Fitting a nanobody to an SH2 domain-containing protein

A loop phenylalanine offers a binder both a ring to lean against and a backbone to hydrogen-bond with. It belongs to our target, an SH2 domain-containing protein from jawed vertebrates. However plausible they look, all structures and outcomes here are computed, not measured.

Target: SPIASALPLCGTKELVLTWFVETQASLILHDGRFPTWFHGFISRQEAEDQLRDKTLGNFLIRLSEKAFGYILSYK

Starting nanobody: QVQLVESGGGLAQAGGSLRLSCAASGRTLSYFSVAWFRQPPGKEREFVAAGRPLGGELYYADSVKGRFTISRDNAKNTVYLQMNSLKPEDTAVYYCAASLSFYLTRLEYFDYWGQGTQVTVSS

This is the structural model for those sequences.
Amino acid sequence: SPIASALPLCGTKELVLTWFVETQASLILHDGRFPTWFHGFISRQEAEDQLRDKTLGNFLIRLSEKAFGYILSYK
Amino acid sequence: QVQLVESGGGLAQAGGSLRLSCAASGRTLSYFSVAWFRQPPGKEREFVAAGRPLGGELYYADSVKGRFTISRDNAKNTVYLQMNSLKPEDTAVYYCAASLSFYLTRLEYFDYWGQGTQVTVSS
Repeated sequence: SPIASALPLCGTKELVLTWFVETQASLILHDGRFPTWFHGFISRQEAEDQLRDKTLGNFLIRLSEKAFGYILSYK
Repeated sequence: QVQLVESGGGLAQAGGSLRLSCAASGRTLSYFSVAWFRQPPGKEREFVAAGRPLGGELYYADSVKGRFTISRDNAKNTVYLQMNSLKPEDTAVYYCAASLSFYLTRLEYFDYWGQGTQVTVSS
């Protein structure tokens, strides 16, 4: 379909993105920057890949594409 | 919603320079990762340069490192690609992209894309 061939950002993901930018981003900044543990929108597989070479106790926080909230990923 | 529009493409001679611009509207890019990708004739779209938001790290493809510089001006909501020491191999359609993902070299992680601007480098 024409919509599929020019896919816009998914409606639910767009809502989460809007919620994050408008209400959350300023609250999690440290010294005007995102903390190194915050990875934004990444998949579960990508989070696992990022942690594979890390020592035990390493973690990251990522956004859900499906709901307002954060997902903790750890080694 | 973010709209991205590239400009500044055109014809250049080998060894020359061009500066591409990517104007954003709808939302500030301040919190977004930004990137440039390019599609050479007959090839797939490939990573060129990217930057994390808020003064974060910059990343470059090996083929452009030392020659291209990504930058942004948050006040103008605009991303730039300064291209120096141009080579015929740099001929491509150049695309600006933005994302709230910080995994920056893969095109599938970018949610917003411009329509592209053609760069042609003659020998």

Residues are numbered sequentially along each chain, not by an antibody scheme. That phenylalanine, target F41, meets L100 and S101 of the nanobody's third binding loop, CDR3. CDR1 covers the target helix bearing L17 and V21, while CDR2 rests against target F34. Each step is made on the best design so far and compared with it.

The first step, L54W/F102Y, ranks lower than the start. In CDR2, tryptophan keeps leucine's contacts with target L29 and G32 but loses R33 and F34. In CDR3, tyrosine holds target H39 but loses F34 and F38. Reduced packing, perhaps chiefly in CDR2, may be the cost, though neither substitution is isolated.

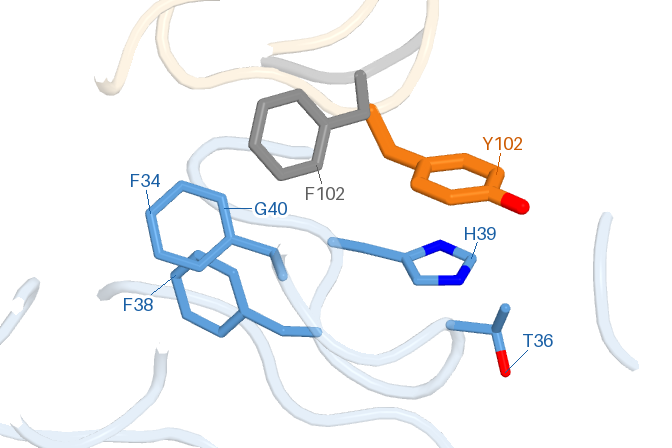
F102Y, with the old side chain gray and the new orange, beside target F34, F38 and H39 in blue. Dashes in these pictures mark polar contacts in a single prediction; a bond that most other predictions lack is treated as absent in the text.

With Y31I/D111Q, predicted affinity falls sharply, and the binder cannot be placed reliably. The pair removes a CDR1 ring lying against target V21, A25 and F34, and a CDR3 charge paired with target K13. Either loss could matter.

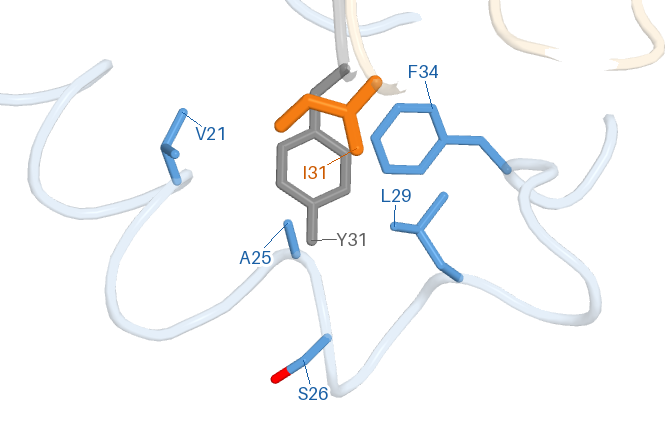
Y31I near target V21, A25 and F34.

D111M/Y112E ranks far lower than the start, leaving the binding geometry uncertain. Methionine cannot form the salt bridge to target K13. Glutamate replaces a CDR3 tyrosine that touches target L9 and L17 and hydrogen-bonds to E14, which might repel another acid.

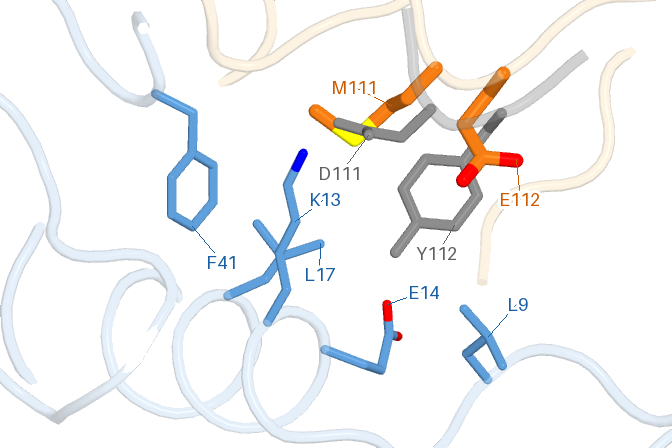
D111M/Y112E near target L9, K13, E14 and L17.

D111E/Y112L also comes out far behind in the prediction. The salt bridge to target K13 survives, although packing against L9 is lost, and binder L112 finds no stable partner. Preserving the charge pair alone appears insufficient.

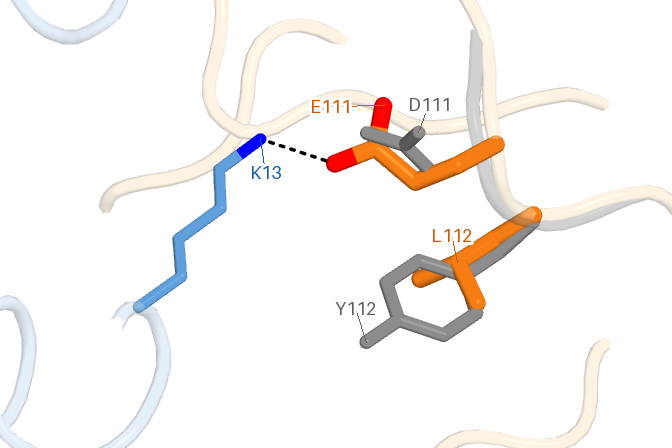
D111E/Y112L beside target K13, with the old binder superimposed on the new pose.

Y31M/S101I is predicted to destabilize the complex greatly, and no dependable model emerges. A flexible chain replaces the CDR1 ring, while isoleucine lacks the hydroxyl with which binder S101 bonds to the backbone of target F41.

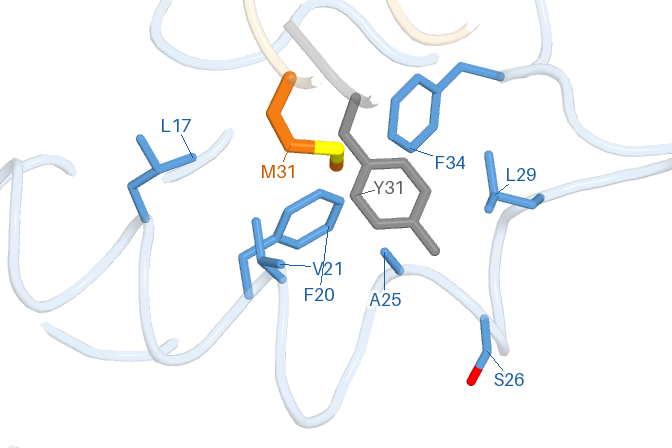
Y31M among target V21, A25, L29 and F34.

For S101A/D111A, the predicted effect is strongly negative, again without a trustworthy placement. Alanines are unlikely to crowd anything, so removing the polar links to target F41 and K13 is the more plausible cause.

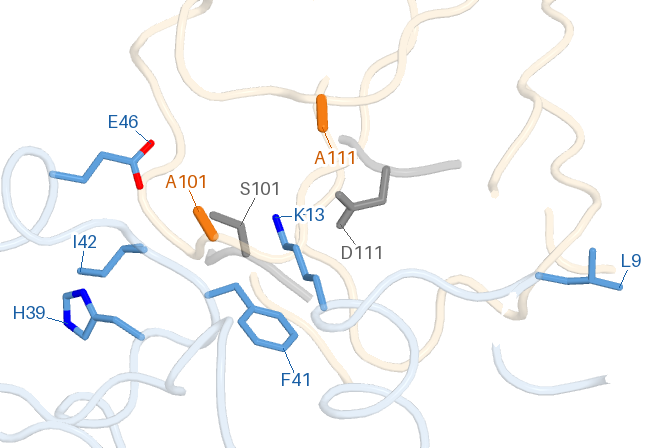
S101A/D111A near target K13 and F41.

F102L/Y112H ranks lower than the start. Leucine keeps the backbone bond to target H39 but loses F34 and F38, and histidine only grazes target E14 and L17. Binder L100 also loses its backbone bond to target F41, and binder L54 its contact with target L29, suggesting that the disturbance spreads.

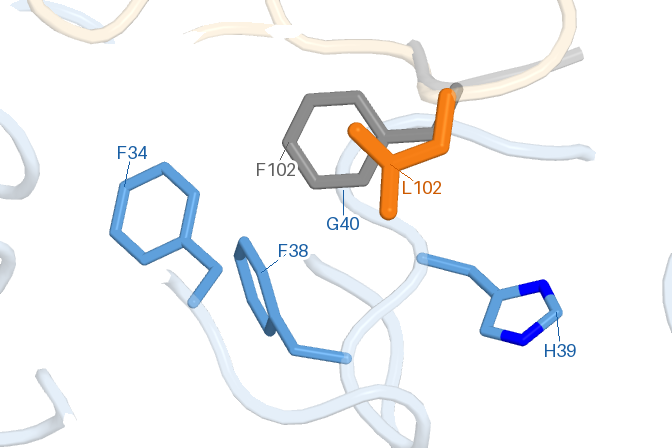
F102L beside target F34, F38 and H39.

With Y103L/Y109R, predicted affinity rises, and this becomes the best design so far. In CDR3, leucine preserves the contacts with target I42, E46 and Q50. Arginine exchanges a hydrogen bond to target E46 for salt bridges to E46 and E65, a gain that plausibly outweighs its closeness to the positive target K13.

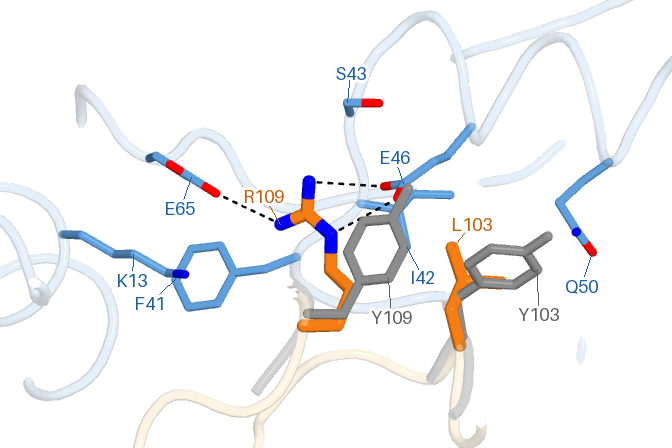
Y103L/Y109R among target K13, I42, E46, Q50 and E65.

Made on this new design, L103R/R109Y comes out behind in the prediction. Binder R103 pairs with target E46 but loses Q50, and the restored tyrosine merely brushes E46. The bridges from binder R109 disappear, as does one from binder R106 to E46. Where the positive charge sits seems to matter.

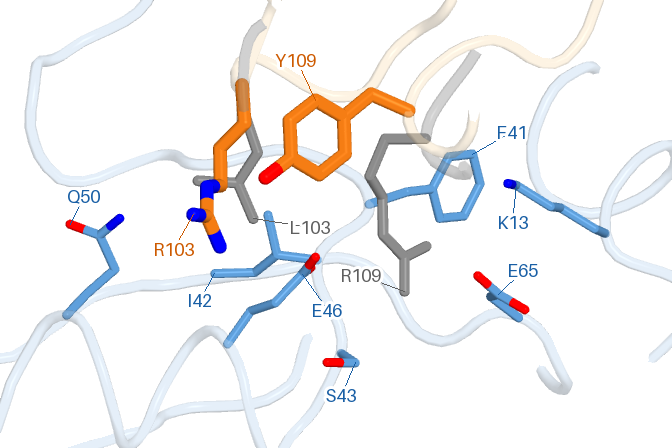
L103R/R109Y among target I42, E46, Q50 and E65.

The next step, G56A/S101W, ranks far lower and yields no reliable arrangement. CDR2's G56 has only a marginal contact with target R33, whereas binder S101 lies against target F41 and bonds to its backbone. Tryptophan lacks the serine hydroxyl and may not fit there, though losing glycine's flexibility could also contribute.

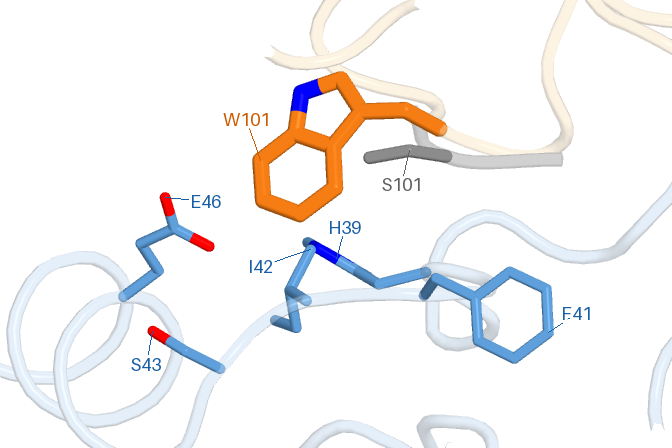
S101W beside target H39, F41 and I42.

L54A/R109Y is predicted to destabilize the complex severely. Alanine hardly reaches the target loop that leucine covers at L29, G32, R33 and F34. Binder positions 109 and 106 also lose their salt bridges, so two separate patches probably suffer together.

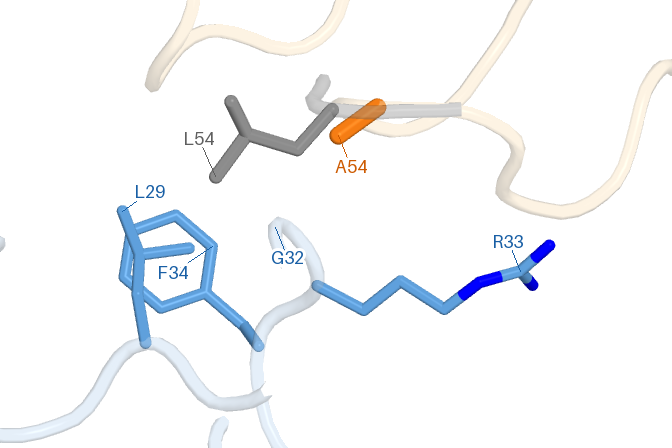
L54A facing target L29, G32, R33 and F34.

F102Y/L104I ranks higher and is carried forward. Tyrosine again keeps target H39 while losing F34 and F38, and binder L54 loses target L29. Neither side chain at CDR3 position 104 has a lasting target contact. The contacts do not explain the gain. Notice that F102Y also belongs to an earlier losing pair: a pair's outcome is no verdict on each member.

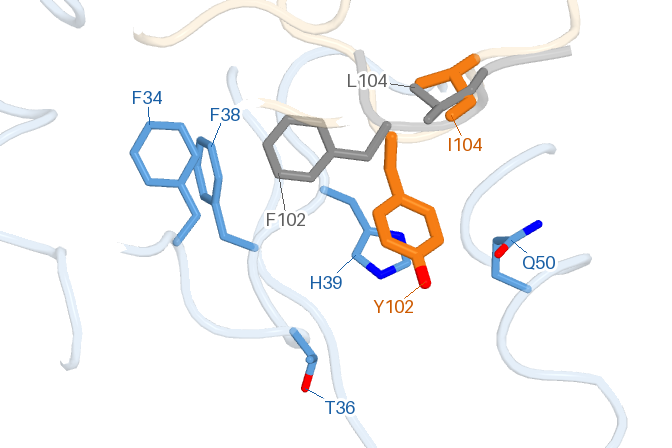
F102Y/L104I with target F34, F38, H39 and Q50.

Against the updated design, L54M/R106Y has a negative predicted effect. Methionine reaches target L29 but gives up R33 and F34, as tryptophan does. In CDR3, tyrosine forfeits the salt bridge to target E46 with no steady contact in return.

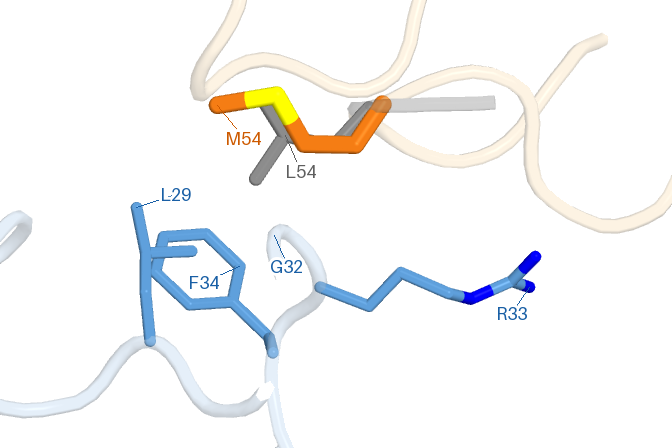
L54M facing target L29, G32, R33 and F34.

With L100R/Y112M, predicted affinity falls steeply, and the binder's position becomes uncertain. Arginine brings a charge to a CDR3 site where leucine rests on the nonpolar target L17 and F41. Methionine lacks the hydroxyl that links binder Y112 to target E14. Either change could unsettle this patch.

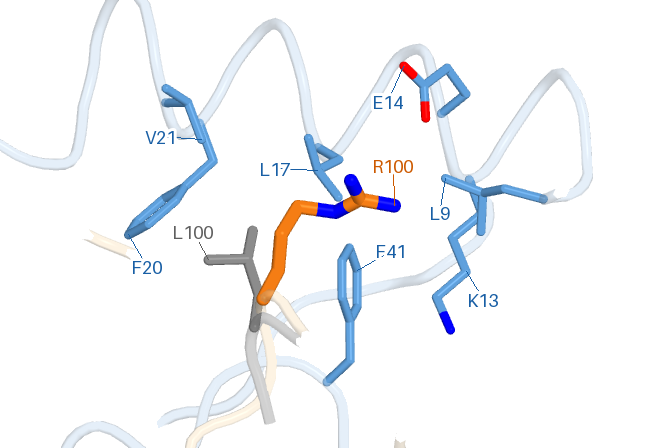
L100R near target L17, F20 and F41, with the variant superimposed on the earlier design's pose.

R106K/F110Y comes out ahead in the prediction and becomes the best design so far. Lysine maintains the bridge to target E46, while CDR3 position 110 has no persistent target contact before or after. The benefit may be indirect: binder L54 gains a backbone hydrogen bond to target R33, and binder R109 settles against target F41.

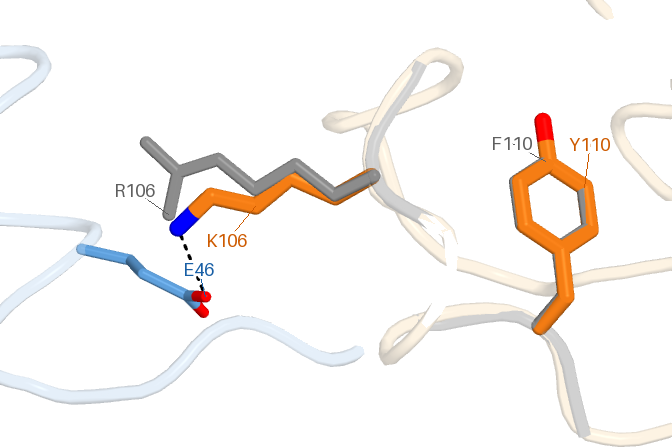
R106K/F110Y with target E46.

Y102F/D111E ranks lower. Phenylalanine regains target F34 and F38, and glutamate keeps the salt bridge to target K13 while also packing against it. Binder R109 loses its contact with target F41, but other packing is gained, so the contacts give no clear reason for the drop.

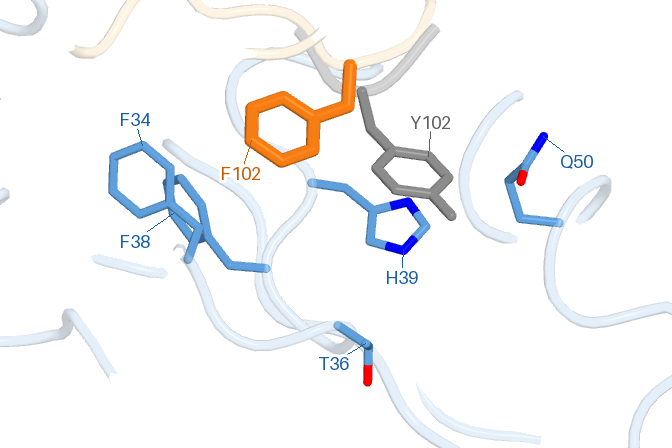
Y102F beside target F34, F38 and H39.

The best design overall carries F102Y/L103 and its neighboring changes entirely within CDR3; written against the start, they are F102Y/Y103L/L104I/R106K/Y109R/F110Y. It ranks far higher than the starting nanobody, and its interface is predicted with confidence.

Final nanobody: QVQLVESGGGLAQAGGSLRLSCAASGRTLSYFSVAWFRQPPGKEREFVAAGRPLGGELYYADSVKGRFTISRDNAKNTVYLQMNSLKPEDTAVYYCAASLSYLITKLERYDYWGQGTQVTVSS

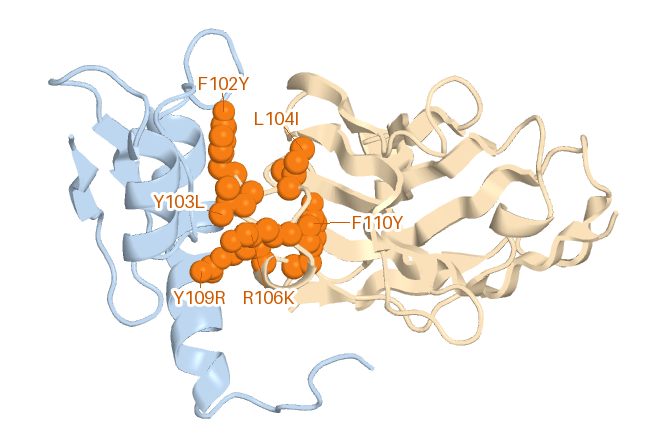
The final complex, with the target pale blue, the binder pale orange and the side chains that differ from the start as orange spheres.

For this target, the predictions favor a CDR3 that hydrogen-bonds to the backbone of target H39 and F41, with a nonpolar leucine at binder position 100, a small hydroxyl-bearing serine at 101 and an aromatic ring at 102. Around that core, they favor tyrosine at 31 against target V21, A25 and F34, leucine at 54 against target R33 and F34, and tyrosine at 112 against target E14 and L17. Leucine at 103 suffices to cover target I42. The preferred charges are positive at binder 106 and 109, facing the acidic patch of target E46 and E65, with aspartate at 111 facing target K13.

The changes to avoid appear to be shrinking or enlarging binder L54, putting a charge at 100, replacing S101 or D111, and removing the tyrosines at 31 and 112 or the positive charges at 106 and 109. Because every step changes two residues, each of these preferences remains an inference.